Reshaping a minibinder on an SHS2 domain

The surface this binder covered was a stretch of beta strands, rich in valine and other small side chains. An aspartate and a lysine interrupted it, and loops lay alongside. It belonged to an SHS2 domain-containing protein from Chloroflexota, and the sequence may represent just one domain of that protein.

The target sequence: MSKRSTLTSIDVGTTKICTTTADVSDGGDVRVTGVGVTPSRGLHKGLVVNINEAKEAIRESVRKAEQASDFKVESAYVGVTGSPKPTEISLVSW

The starting binder, a helical design of 65 residues: PEEELREFREFLNNPKVQKKLFPGYSEDEVRFKVKLDIKTAEFLAENDPELFREYIDMYYEEAAN

Modelled complex:
Amino acid sequence: MSKRSTLTSIDVGTTKICTTTADVSDGGDVRVTGVGVTPSRGLHKGLVVNINEAKEAIRESVRKAEQASDFKVESAYVGVTGSPKPTEISLVSW
Amino acid sequence: PEEELREFREFLNNPKVQKKLFPGYSEDEVRFKVKLDIKTAEFLAENDPELFREYIDMYYEEAAN
Repeated sequence: MSKRSTLTSIDVGTTKICTTTADVSDGGDVRVTGVGVTPSRGLHKGLVVNINEAKEAIRESVRKAEQASDFKVESAYVGVTGSPKPTEISLVSW
Repeated sequence: PEEELREFREFLNNPKVQKKLFPGYSEDEVRFKVKLDIKTAEFLAENDPELFREYIDMYYEEAAN
């Protein structure tokens, strides 16, 4: 099984959503290749109050990171800042 | 951006901040996340200084709550 060298992280904050794409080497070195930031929508004080708006805001952040990196993002680790443990999701179904 | 970047590195390396921002992460997960976020800030400081400031302010706001 080949190892993936590319990682996508989506941080959902109170005011901003940030998507970062990076290459990670076997030695743990990290090289950021793209970043996308959008205003948060569909969230209030860290709680999802409108799932469709939240998903749209996340997609916007992802599109910006894709443009910066020339990489098509198909999955990502999504975390809400200040909340436990991120979850990997597949963006194909979004 | 060098002064603000130095301050941001110190901020994210502070264990109290890490517990606030990344609750429930293992030590290895925190170490990686901090590395990733610092590299993200470095990327932005170099390529998009206005977005860099928005990025670090997001974390300062999250930690203040």

Nothing was measured in a lab, so every structure and outcome here was a computed prediction. Each round tested one substitution in the incumbent, the best binder so far.

Round 1 tried K35M in the binder's third helix. The lysine lay against target V30 and hydrogen-bonded to the backbone of target G28. Predicted binding was essentially unchanged. Methionine kept the V30 contact without the hydrogen bond, suggesting that the bond was dispensable.

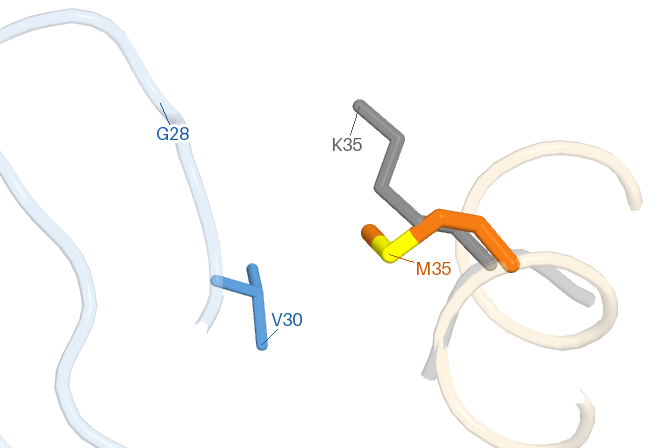
K35M near target G28 and V30, with the old side chain gray, the new one orange and target residues blue. Only one of the repeated predictions is pictured each time, with dashes for its possible hydrogen bonds; a bond that most other predictions lack is treated as absent in the text.

Round 2 tested Y59V in the fourth helix, where the tyrosine hydrogen-bonded to target D11 and touched T81. The variant ranked about level with the incumbent. Valine made no consistent target contact, and a backbone hydrogen bond between binder L21 and target G82 also disappeared. Apparently the interface could manage without either bond.

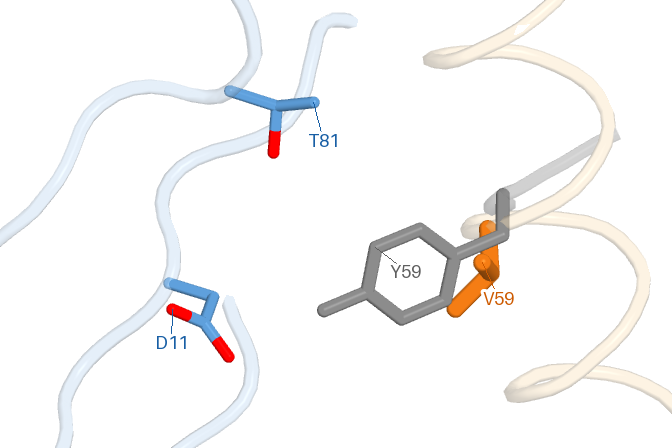
Y59V shown with target D11 and T81.

In round 3, K33E replaced a third-helix lysine that formed a salt bridge with target D11. This was predicted to impair binding severely, and the variant had no reliable placement on the target. Reversing the charge probably turned attraction into repulsion, especially with binder D37 already close to the same aspartate.

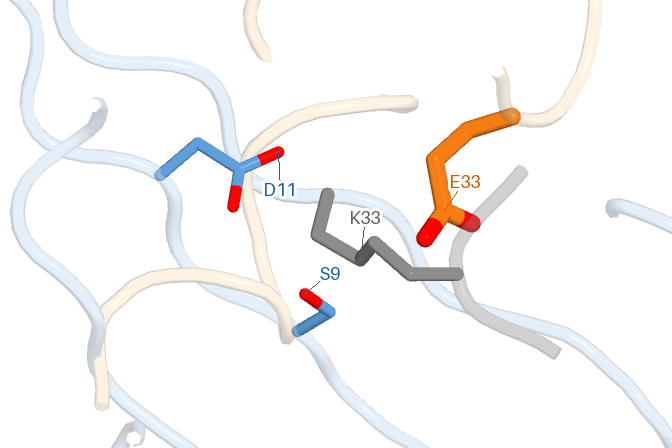
K33E overlaid on the incumbent's pose, with target S9 and D11.

Round 4 took Y25W into a binder loop, whose tyrosine rested on target K85 and P86. The modelled interaction stayed much the same. Tryptophan met both residues too, as might be expected when either flat ring can lie against a proline and the carbon chain of a lysine.

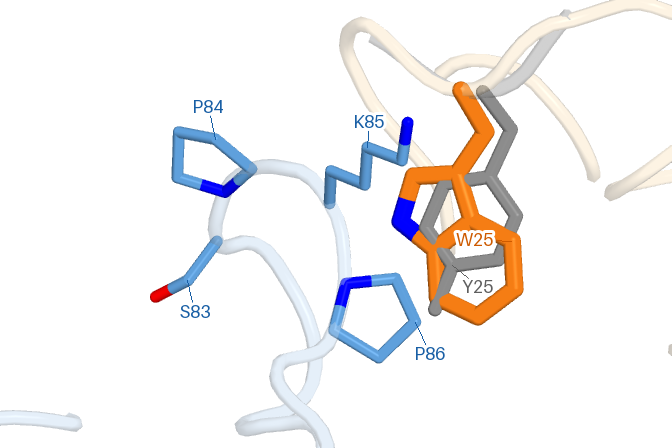
Y25W beside target S83, P84, K85 and P86.

Round 5 brought F32Y to the third helix, where phenylalanine nestled against target L7, V24 and V30. Predicted binding was reduced. Tyrosine retained L7 and V30 but lost V24. Its hydroxyl may have been awkward in this nonpolar patch, since burying a polar group without a partner is costly.

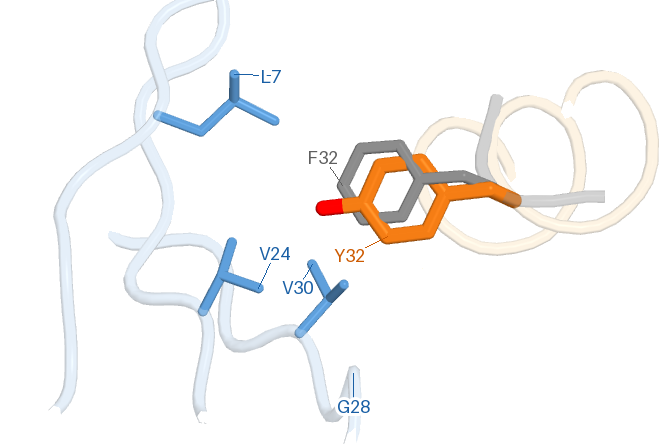
F32Y among target L7, V24, G28 and V30.

For round 6 the substitution was L21T, in the second helix, at the leucine whose backbone bonded to target G82. The design ranked far lower, and its position on the target became uncertain. The contacts did not explain this, since that bond had been lost harmlessly before. Threonine, which is branched near the backbone and less suited to helices, may have disturbed the binder's own shape.

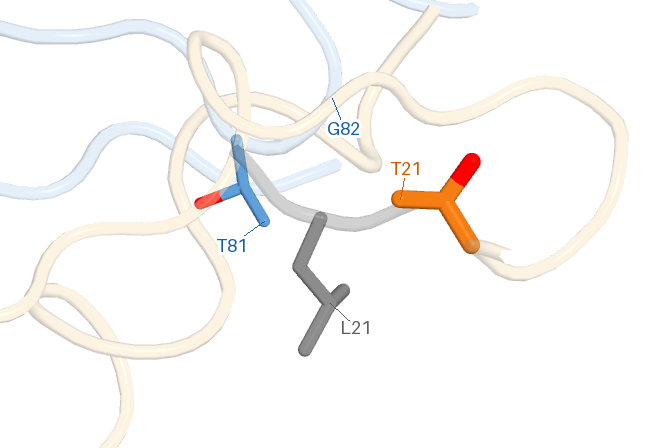
L21T overlaid on the incumbent's pose, with target T81 and G82.

Round 7 tested P23I, at a binder loop proline that sat against target G82 and S83. The modelled interaction got much weaker, with no trustworthy arrangement of the complex. Proline restricts the backbone, and it may have held this loop in a shape that fitted the target's loop.

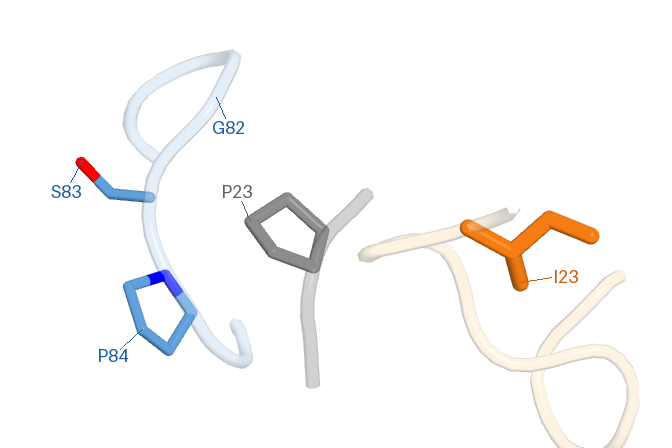
P23I overlaid on the incumbent's pose, with target G82, S83 and P84.

Round 8 made F32V, again at the phenylalanine touching target L7, V24 and V30. It was predicted to weaken binding sharply, and no dependable binding position emerged. Valine was probably too short to span the patch. Together with the tyrosine result, this suggested a need for a side chain both large and fully nonpolar.

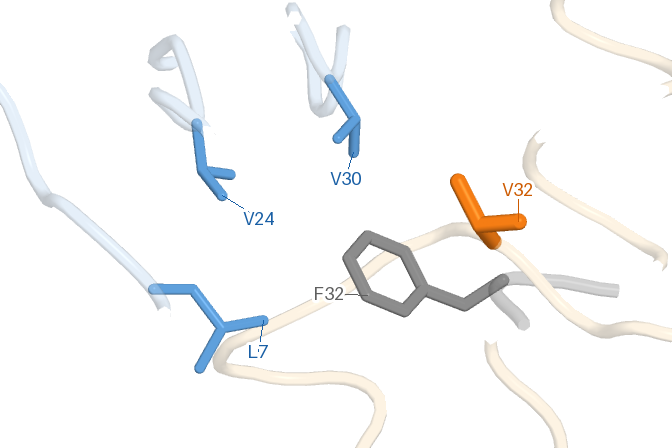
F32V shown with target L7, V24 and V30.

Round 9 introduced F43M in the third helix, where the ring lay along the target strand from V32 to V35. Predicted binding hardly moved. Methionine reached only V32, and several contacts shifted elsewhere, so broad coverage of this strand seemed to be optional.

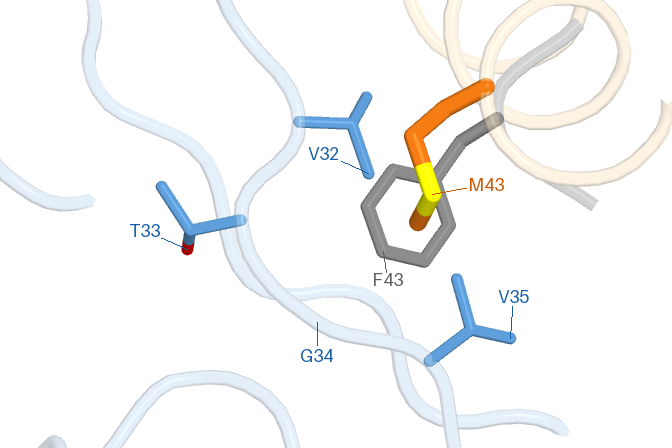
F43M along target V32, T33, G34 and V35.

In round 10, Y25S replaced the loop tyrosine resting on target K85 and P86. Predicted binding was greatly reduced, and the binder could not be placed with confidence. Since tryptophan had been tolerated here, the likely problem was the loss of a broad ring surface, which little serine could not supply.

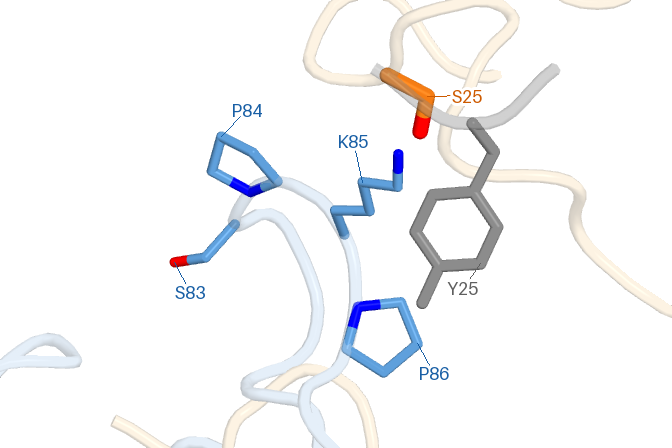
Y25S overlaid on the incumbent's pose, with target S83, P84, K85 and P86.

Round 11 tried L51M in the fourth helix, at a leucine touching target V37. Its rank was about the same. Methionine kept V37 and also reached G36, but that extra contact evidently added little. The starting design remained the incumbent.

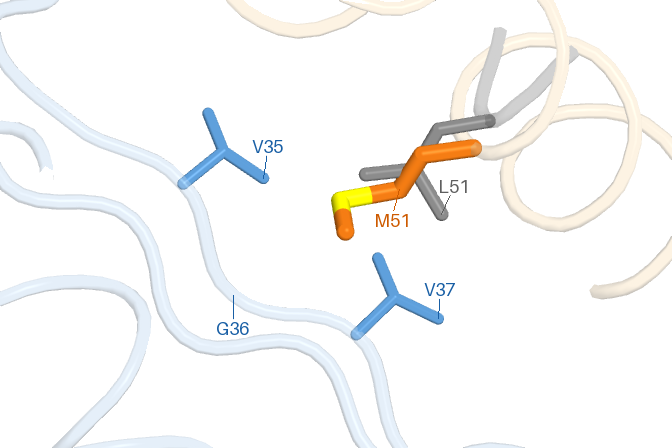
L51M beside target V35, G36 and V37.

Round 12 tested K39R in the third helix, where the lysine leaned on target V30. This was predicted to improve binding, and the variant became the incumbent. Arginine leaned on the same valine and gained no new partner, so the contacts left the improvement unexplained. Its broader, flat tip may have covered the surface better.

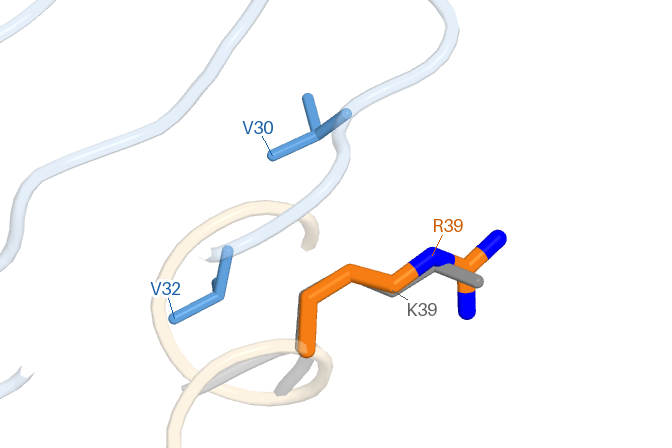
K39R near target V30 and V32.

With K39R carried forward, round 13 added R9K in the first helix, at an arginine with no lasting target contact. The modelled interaction was about as strong as before. Lysine made no such contact either, and keeping the charge at a site away from the interface presumably altered little.

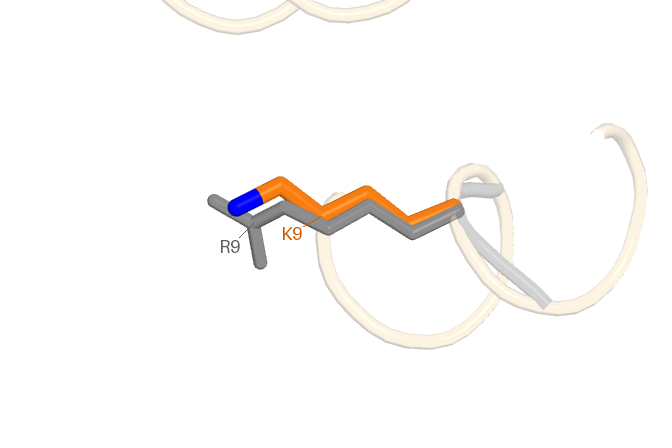
R9K, with no target residue close enough to draw.

Round 14 made D37L in the third helix, where the binder's aspartate sat close to the like charge of target D11. The modelled interaction got stronger, and this design took over as incumbent. Leucine only grazed D11, but binder M58 and Y59 now packed against that residue, and binder K33 gained a hydrogen bond to target S9. The benefit probably came from removing repulsion and letting the neighbours settle, more than from leucine's own contact.

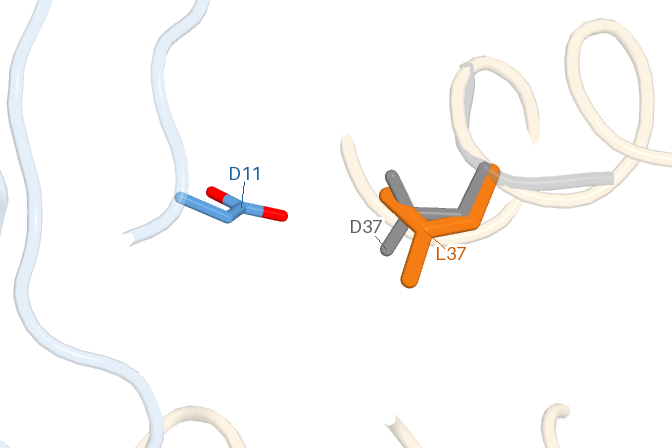
D37L next to target D11.

Round 15 tested F43Y on the incumbent carrying K39R+D37L, whose phenylalanine touched target V32, T33 and V35. Predicted binding was effectively unchanged. Tyrosine kept those contacts, added G34 and hydrogen-bonded to the backbone of T33. As with methionine, the exact contacts at this position appeared to matter little.

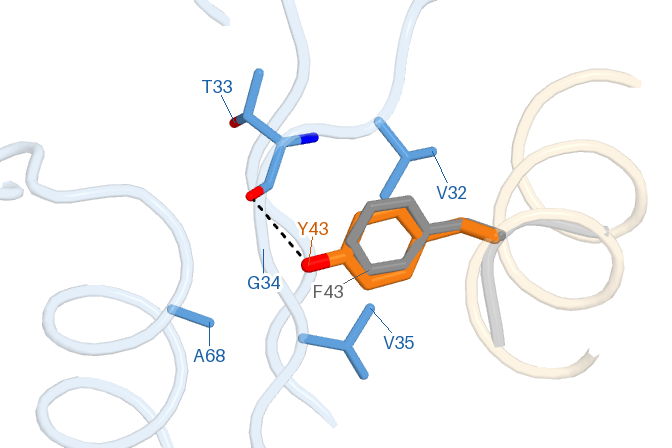
F43Y shown with target V32, T33, G34, V35 and A68.

Round 16 went back to the leucine on target V37 with L51I. The variant ranked alongside the incumbent. Isoleucine preserved the contact, suggesting that the site was indifferent to where the side chain branched.

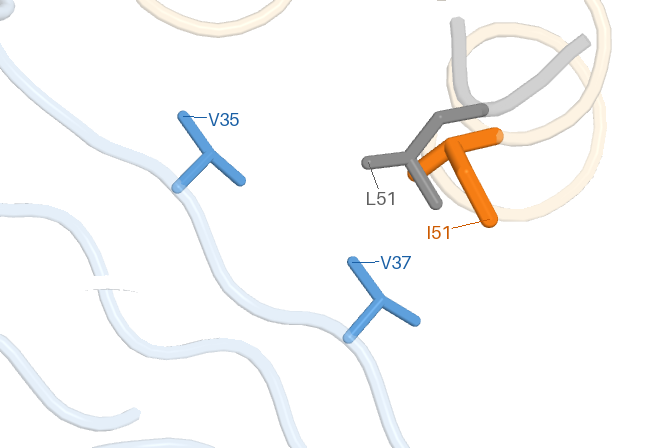
L51I near target V35 and V37.

In round 17, L51A shortened the same leucine against target V37. Predicted binding again held roughly steady. Even alanine touched V37, while a few contacts were traded elsewhere. With methionine, isoleucine and alanine all tolerated, bulk seemed unimportant here.

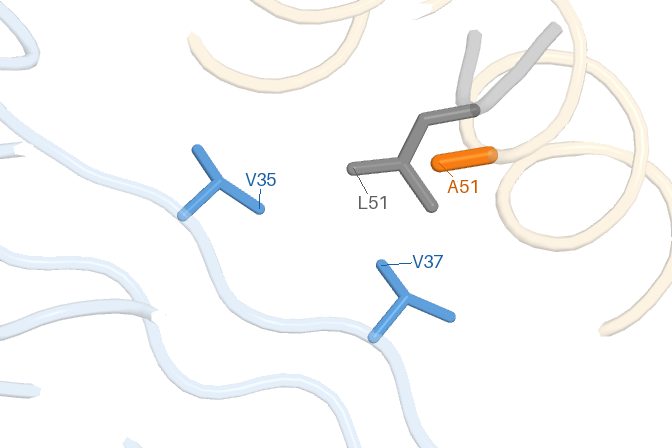
L51A near target V35 and V37.

Round 18 tried N47R in the third helix, at an asparagine that had no regular partner on the target. There was no appreciable change in rank. Arginine found no partner either, so its added length and charge apparently went unused.

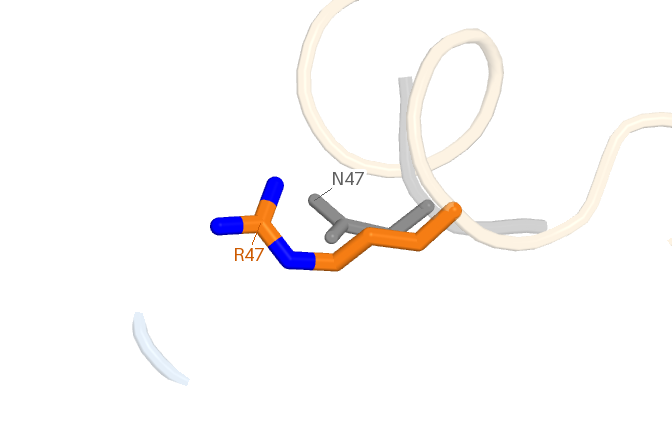
N47R, with no target residue near enough to show.

The best design overall was therefore K39R+D37L. It ranked far higher than the start, with a confidently modelled interface that also included a salt bridge between binder E29 and target K85.

Its sequence: PEEELREFREFLNNPKVQKKLFPGYSEDEVRFKVKLLIRTAEFLAENDPELFREYIDMYYEEAAN

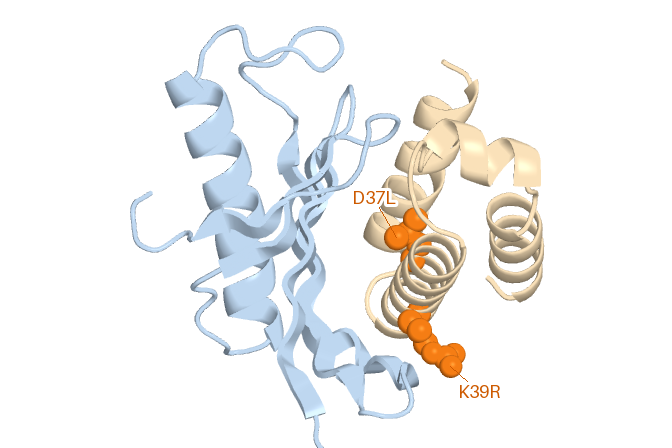
The final complex, with the target pale blue, the binder pale orange and the substituted side chains R39 and L37 as orange spheres.

So what did this target want? The predictions favored a large, nonpolar ring at binder position 32, over target L7, V24 and V30, and an aromatic ring at 25, against target K85 and P86. They favored keeping binder L21 and P23 beside the target's G82 loop, perhaps for reasons of shape. Around target D11, they preferred the positive lysine at binder 33 and a neutral leucine at 37, and over target V30 they preferred arginine to lysine at binder 39. Binder positions 35, 43, 51 and 59 accepted the substitutions tried, and extra contacts there brought no clear predicted gain. What the predictions argued against was shrinking either key ring, adding a hydroxyl at 32, putting threonine at 21 or isoleucine at 23, and placing negative charge beside the target's D11.